Side-chain replacements in a minibinder against a DUF4242 domain-containing protein

The target is a DUF4242 domain-containing protein from Archaea.

Target sequence: MSKFLAVHPMPEPMTVEDATPVGEKTKSLSNADAYWVSSWAQLDDEGKIVKLFCEWNAKSLEDVEDLIEKTEVPTEGVYPMMKVDSEDFR

Starting binder sequence: SAERSRAEIERILRALARRGRPELVRVIMKKIGVSRAEAERIVDRNVDAIVQILMDEGLDDVDPYDRDDRHHFVNVAANSPAFARLIRAAA

A model of the two together, with the target as the first chain:
């Protein structure tokens, strides 16, 4: 599978508690063709989520886009991604 | 870009079942309330059936040494109605 980054700006800041159902739905929608790995949540000064950076593994970009559409989470875009580990530069 | 053969996919999924054995055991314990020893027997006696179920789910593009693909394999099993039927029948 290839790795993809989905970027979701929140229309309004969300608590981690309020975002939990989104994570549960995303996990349940993951399938053999595309699955959600993890996310980074950008926080504001009050600790509320303002932007999500979601890591996916999938057979294609379209497989990620199809699942994200079902989540109904506003999406800035979905992009090919690779991990660059700082340990590779020692 | 070459497609993996069925035999290669089977080898990969069998490797994932072995590496993911502890996670599969915990899934079985949670789903049907059996002891660890009973769940271990179920996994060990049913590896071929588990692999076939995951092949039927279409899990054909995974790396047996990738942690995230291992967790995904276990998650596909945990969400499979065929897996649920297998472990209940085997209990």

All structures and effects described here come from computation, and none has been measured in an experiment.

The first variant makes the binder replacements Asp61→Thr and Asn75→Gln. Asp61, in a loop, hydrogen-bonds to the backbone of target Met1 and lies against target Met1 and Lys59, while Asn75, in helix 3, only grazes target Lys27. The variant ranks worse than the start, which remains the working design. No reliable bound arrangement emerges, so its contacts are unknown. Threonine may be a poor stand-in for the aspartate, but the two replacements cannot be judged separately.

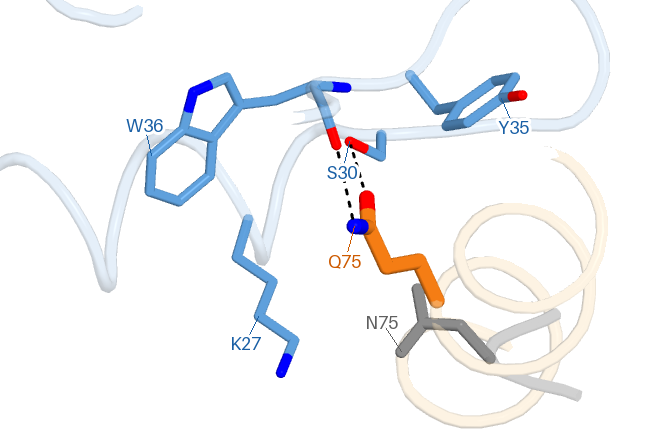
Binder Asn75→Gln near target Lys27, Ser30, Tyr35 and Trp36, with the old side chain in gray, the new one in orange and target residues in blue. Only one of the repeated predictions is pictured each time, with dashes for its possible hydrogen bonds; the discussion ignores those that don't recur across predictions.

Ala2→Lys near the binder's N-terminus, Pro22→Asp in helix 1 and Arg85→Ala in helix 4 all replace residues with no lasting target contact. Predicted binding is essentially unchanged, and the replacements are not kept. The new residues do not engage the target either, which probably explains why their altered charges are tolerated. Elsewhere, binder Asn75 settles against target Lys27 and hydrogen-bonds to its backbone, without evident benefit.

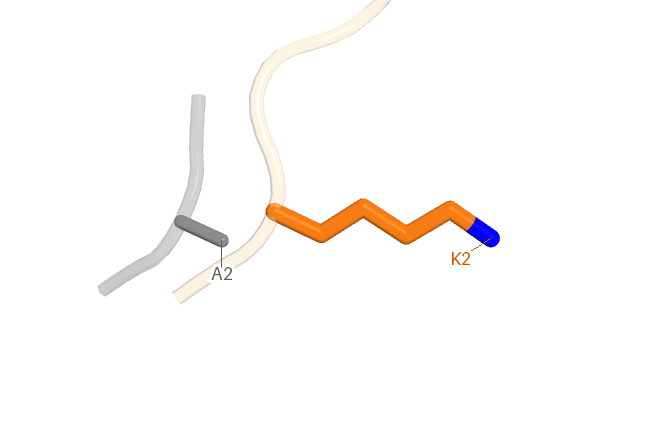
Binder Ala2→Lys, with no target residue near enough to be drawn.

The next variant combines Gly58→Phe, Asp61→Tyr and His72→Met. In the binder loop, Gly58 skims target Ala32 and Lys59, and Asp61 bonds to the backbone of target Met1. His72, in helix 3, hydrogen-bonds to the backbone of target Asn31 and rests on target Asn31 and Tyr35. The result is a large predicted loss, and the variant is dropped. It cannot be placed on the target with confidence. Methionine cannot reproduce the histidine's hydrogen bond, and two aromatic rings may crowd the loop.

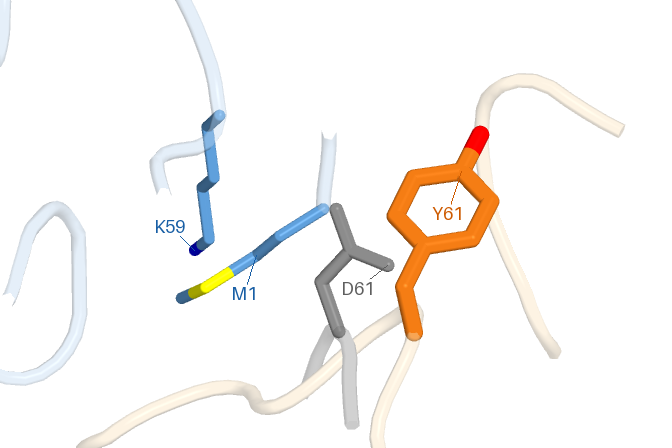
Binder Asp61→Tyr beside target Met1 and Lys59, with the variant laid onto the earlier design's pose.

Asp60→Trp, His72→Tyr and Asn75→Asp are tried together. Binder Asp60 forms a salt bridge from the loop to target Lys59, His72 sits against target Asn31 and Tyr35, and Asn75 brushes target Lys27. This variant ranks far worse and is set aside. Its binding mode is unresolved. Plausible causes include removing the charge that pairs with Lys59 and forcing a longer ring into the histidine's place.

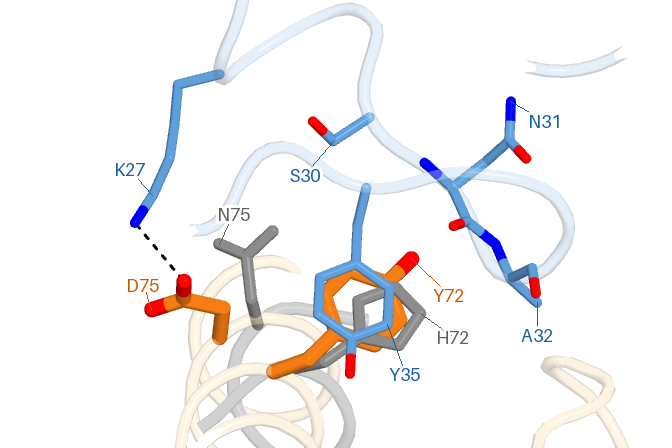
Binder His72→Tyr and Asn75→Asp with target Lys27, Ser30, Asn31, Ala32 and Tyr35.

Ile9→Leu alone alters a helix 1 residue that makes no persistent contact with the target. Predicted binding is reduced, so the working design keeps its isoleucine. The variant has no dependable position on the target, and the contacts do not explain the loss.

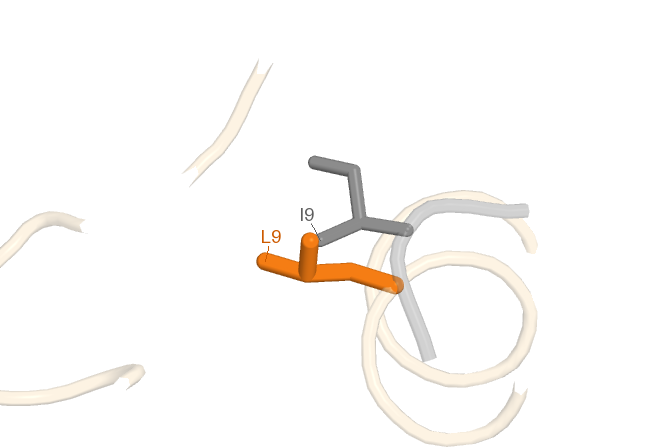
Binder Ile9→Leu, with no target residue within drawing range.

Glu57→Tyr in helix 2 is paired with Asp69→Phe in helix 3. Binder Glu57 makes only glancing contact with target Ala32, whereas Asp69 hydrogen-bonds to target Tyr35 through both backbone and side chain. The pair is predicted to be very damaging and is not adopted. No well-defined complex results. Phenylalanine cannot supply the side-chain hydrogen bond, although the added bulk at either position could matter as much.

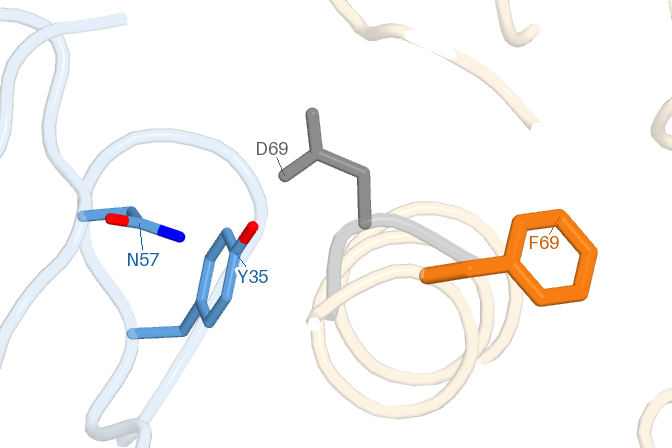
Binder Asp69→Phe with target Tyr35 and Asn57.

Asp61→Val changes only the loop aspartate that bonds to the backbone of target Met1 and leans on target Met1 and Lys59. The variant is a far poorer predicted binder, and Asp61 stays. The new contacts cannot be established, but here the loss belongs to a single position. A short carboxylate is well suited to accepting a backbone hydrogen bond near the positive charges of a chain terminus and a lysine. Valine is branched and nonpolar, so it probably forfeits that interaction and may also distort the loop.

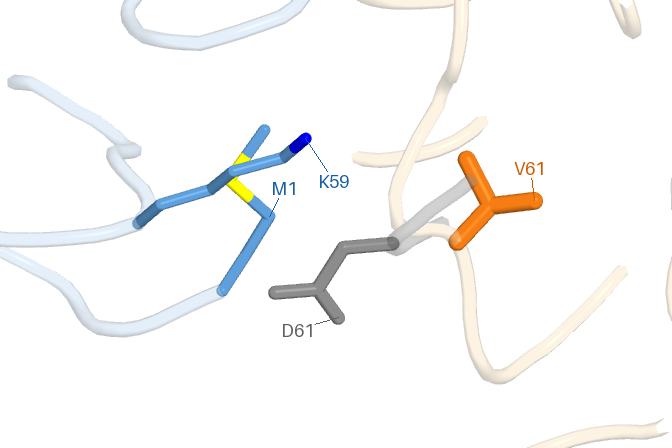
Binder Asp61→Val with target Met1 and Lys59.

Asp68→Glu and Asn75→Thr both lie in helix 3. Binder Asp68 hydrogen-bonds through its backbone to target Tyr35, rests on target Tyr35 and Val37, and sits near the like charge of target Glu55. Asn75 scarcely reaches target Lys27. The variant ranks better and becomes the working design.

Glu68 forms a salt bridge with target Lys3 and a hydrogen bond with target Asn57, while keeping the backbone bond to Tyr35 and remaining near Glu55. Thr75 hydrogen-bonds to Lys27 and lies against it. Binder His72 gains contact with target Met1 and Ala32, and binder Val76 with target Asn31. Meanwhile, binder Asp69 loses its bonds to Tyr35, and Asp61 no longer leans on target Lys59. The extra methylene of glutamate probably lets the acid reach complementary partners, and threonine offers a compact group that can both bond and pack. Either replacement or both may account for the gain.

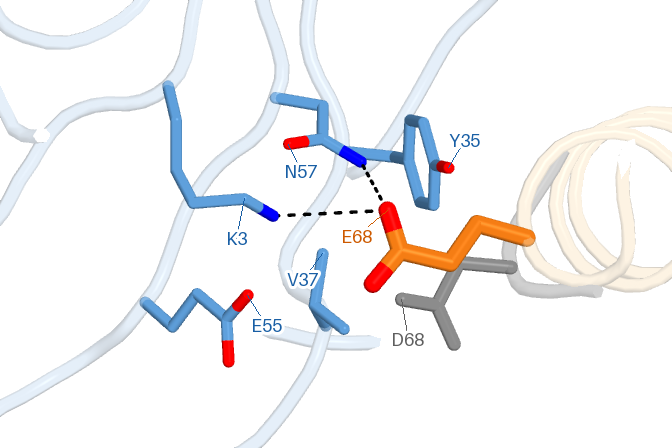
Binder Asp68→Glu among target Lys3, Tyr35, Val37, Glu55 and Asn57.

Leu59→Pro is next combined with Glu68→Asp. Binder Leu59, in the loop, covers target Ala32, and Glu68 reaches target Lys3 and Asn57. Predicted binding is greatly reduced, and neither replacement is retained. The variant finds no convincing placement. The shorter acid probably falls short of Lys3, but the starting design has a defined interface with Asp68, so proline's restriction of the loop backbone may well contribute.

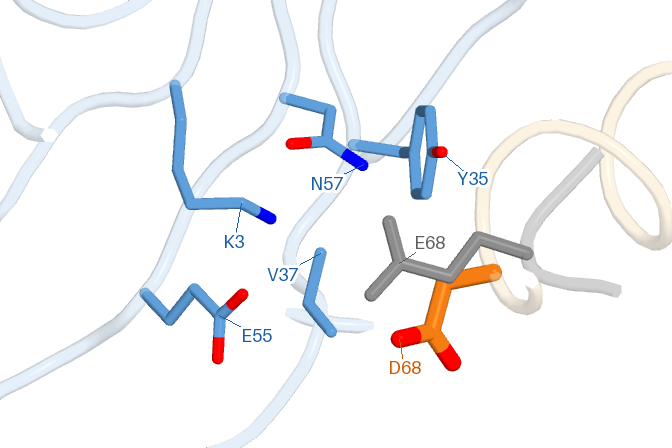
Binder Glu68→Asp among target Lys3, Tyr35, Val37, Glu55 and Asn57.

His71→Arg replaces a helix 3 residue that has no stable contact with the target. It is predicted to be advantageous and joins the working design. Arg71 lies along target Tyr35, hydrogen-bonds to it and also bonds to the backbone of target Val37. The backbone of binder Gly58 gains a hydrogen bond to target Lys59, and Thr75 now touches Tyr35, while Glu68 loses its backbone bond to that tyrosine. Arginine's length and hydrogen-bond donors appear to let it engage a target strand that histidine does not reach.

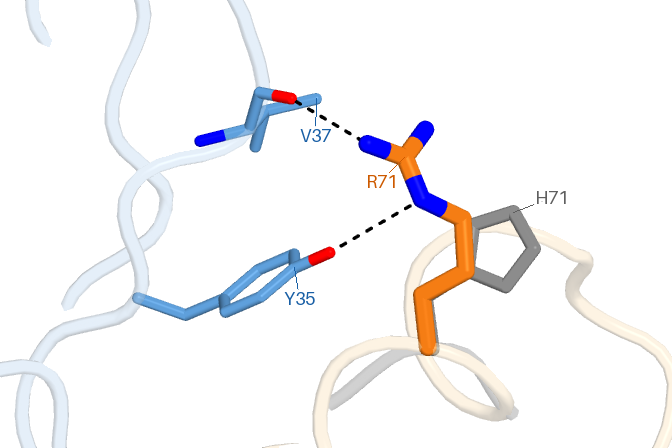
Binder His71→Arg with target Tyr35 and Val37.

Leu59→Val and Val76→Ala shorten two nonpolar binder side chains, one in the loop against target Ala32 and the other in helix 3 against target Asn31. The variant ranks far worse, leaving the working design as it is. Its bound geometry is uncertain. The smaller residues may leave gaps over this target loop, though the share due to each is unknown.

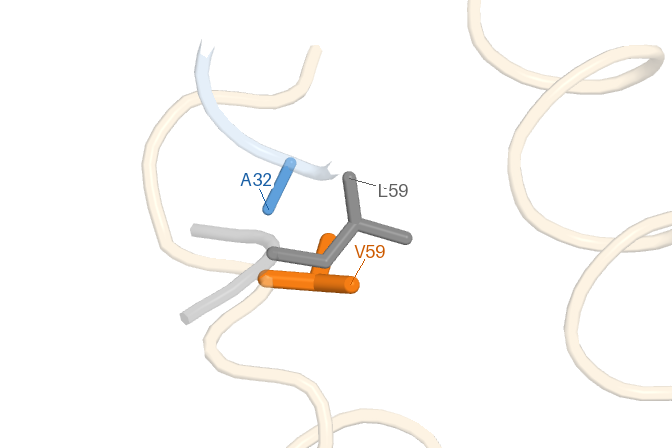
Binder Leu59→Val beside target Ala32.

Another variant carries Gly58→Trp, Thr75→Trp and Asn79→Thr. Binder Gly58 bonds through its backbone to target Lys59, and Thr75 bonds to target Lys27 while touching both it and target Tyr35. Asn79, in helix 3, rests on target Ser28 and hydrogen-bonds to the target backbone at Lys27, Ser28 and Ser30. A large predicted loss follows, and all three replacements are discarded. No trustworthy complex is available to inspect. Asparagine's amide seems suited to capping the end of the target helix, which threonine may not reach, and either tryptophan could be too large for its site.

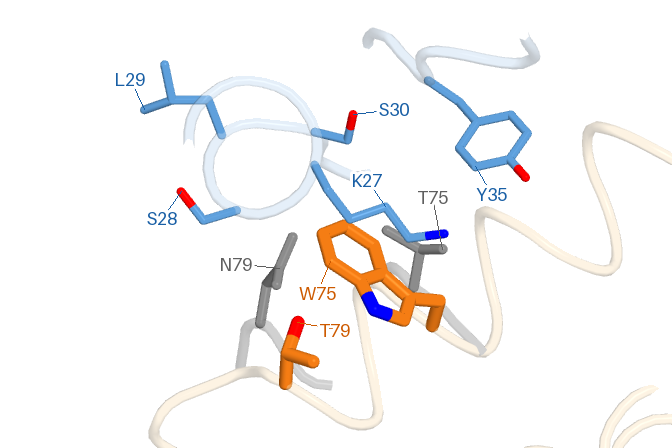
Binder Thr75→Trp and Asn79→Thr, laid onto the earlier design's pose, with target Lys27, Ser28, Leu29, Ser30 and Tyr35.

Arg71→Gln exchanges the binder arginine that bonds to target Tyr35 and the backbone of target Val37. The replacement is predicted to be tolerated, ranking about the same, and the working design keeps Arg71. Gln71 makes only faint contact with Tyr35, so the contacts do not explain the result. The earlier gain may owe as much to removing histidine as to the bonds that arginine forms.

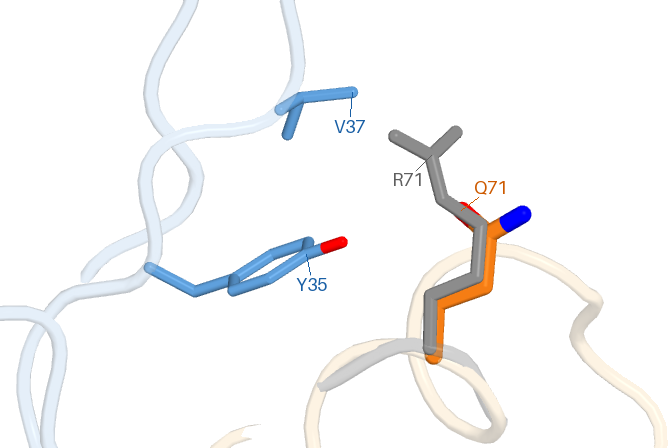
Binder Arg71→Gln with target Tyr35 and Val37.

Gly58→Phe is tried with Val76→Gln. The binder glycine's backbone bonds to target Lys59, and the valine sits against target Asn31. This is a much poorer predicted binder and is not carried forward. Its placement on the target is unclear. The loop may need glycine's small size or backbone freedom, and a longer, polar glutamine may fit badly in the valine's space. Neither position is changed alone, so both explanations remain tentative.

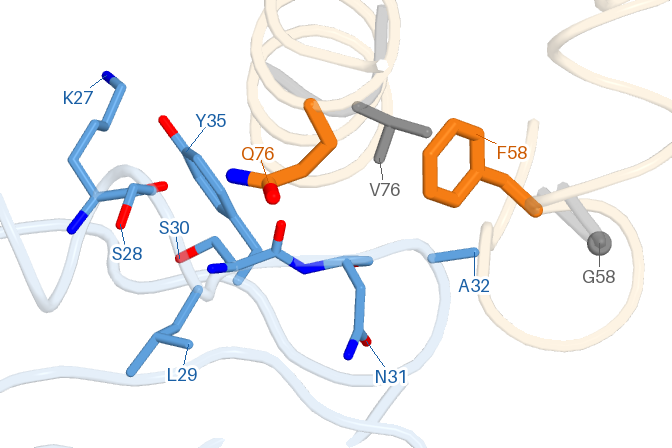
Binder Val76→Gln and Gly58→Phe, laid onto the earlier design's pose, with target Lys27 through Ala32 and Tyr35.

Ile9→Leu in helix 1, Met55→Leu in helix 2 and Pro64→Glu in a loop replace binder residues that have no sustained contact with the target. Predicted binding is improved, and all three enter the working design. None of the new residues contacts the target steadily, so the interface offers no direct explanation. An effect on helix packing or loop shape is possible. Since Ile9→Leu alone ranks worse in the starting design, the gain may come from its companions or depend on the changed background.

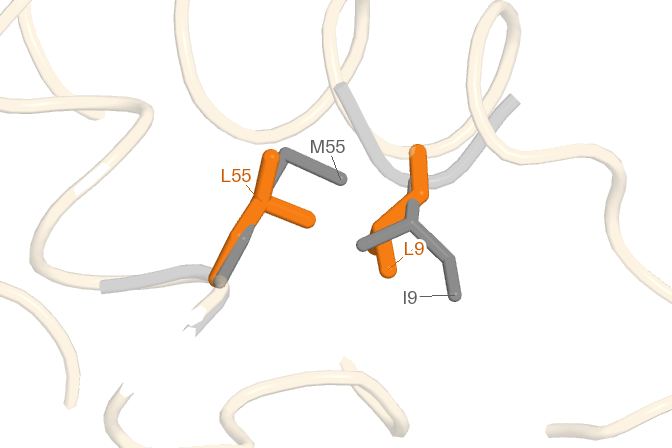
Binder Ile9→Leu and Met55→Leu, with no target residue close enough to show.

Glu57→Gly, Asp61→Glu and Glu68→Ala alter three acidic binder residues. Glu57 lightly touches target Ala32, and Asp61 bonds to the backbone of target Met1. Glu68 pairs with target Lys3, bonds to target Asn57 and lies on target Val37. The combination is predicted to be strongly damaging and is left out. No reliable interface emerges. Alanine cannot make the polar interactions of Glu68, a longer acid at position 61 may overshoot Met1, and glycine may loosen helix 2.

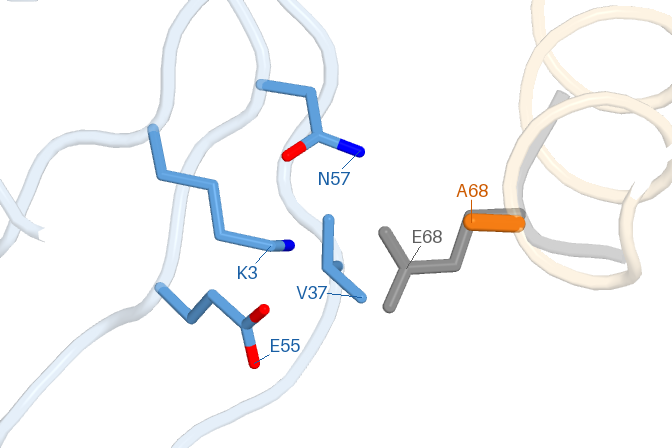
Binder Glu68→Ala, laid onto the earlier design's pose, with target Lys3, Val37, Glu55 and Asn57.

Glu68→Tyr and His72→Val are made together in helix 3. Binder Glu68 holds the salt bridge to target Lys3, while His72 bonds to the backbone of target Asn31 and nestles against target Ala32 and Tyr35. Predicted binding is sharply reduced, and the working design stands. The variant's contacts are undetermined. Tyrosine lacks the negative charge and valine has no side-chain group for hydrogen bonding, so the loss may stem from either site or both.

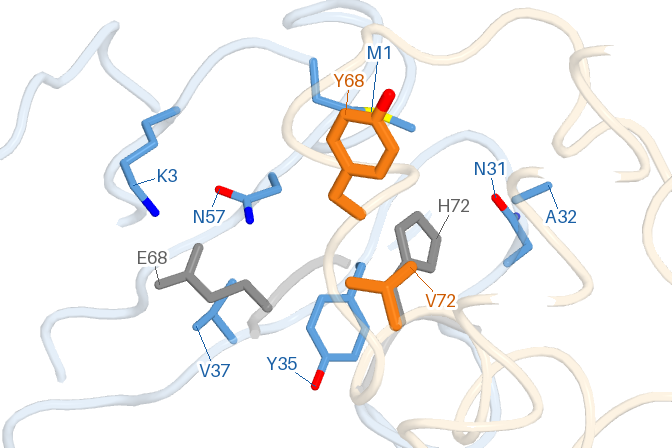
Binder Glu68→Tyr and His72→Val, laid onto the earlier design's pose, with target Met1, Lys3, Asn31, Ala32, Tyr35, Val37 and Asn57.

The best design overall carries Ile9→Leu, Met55→Leu, Pro64→Glu, Asp68→Glu, His71→Arg and Asn75→Thr. It ranks far better than the start, and its interface is predicted with confidence.

Final binder sequence: SAERSRAELERILRALARRGRPELVRVIMKKIGVSRAEAERIVDRNVDAIVQILLDEGLDDVDEYDREDRRHFVTVAANSPAFARLIRAAA

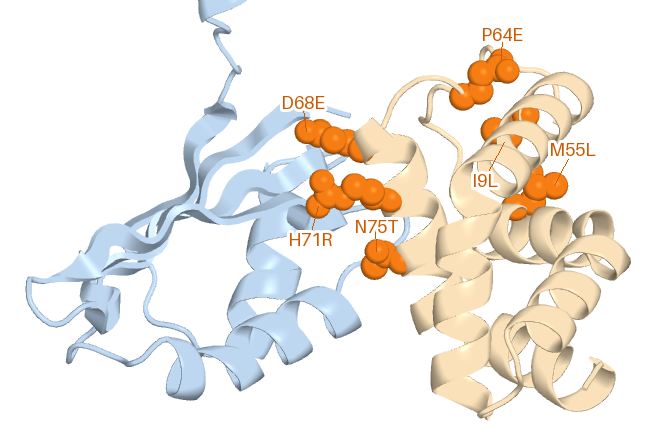
The whole final complex, with the target in pale blue, the binder in pale orange and the side chains that differ from the start as orange spheres.

Against this target, the predictions favor an interface carried by binder helix 3 and the loop before it, with polar side chains reaching exposed target backbone. In the helix they favor glutamate at position 68, long enough to meet target Lys3 and Asn57 despite the nearby Glu55, histidine at 72 for the backbone of target Asn31, and asparagine at 79 for the end of the target helix. Compact residues, Thr75 and Val76, fill in against target Lys27, Tyr35 and Asn31. At position 71, arginine is preferred to histidine, and glutamine does about as well as arginine.

In the loop, the predictions favor Gly58, the nonpolar Leu59 over target Ala32, Asp60 opposite target Lys59 and Asp61 at target Met1. Among the interface positions, only 61 and 71 are tested by single replacements, so the other preferences are inferred from combinations. The changes to avoid are those seen in the predicted losses: replacing Asp61 or His72, shortening Glu68 or removing its charge, trimming Leu59 and Val76, placing proline at 59, and introducing large aromatic residues along the contact face. Positions away from the target accept more variety, although they too can move predicted binding in either direction.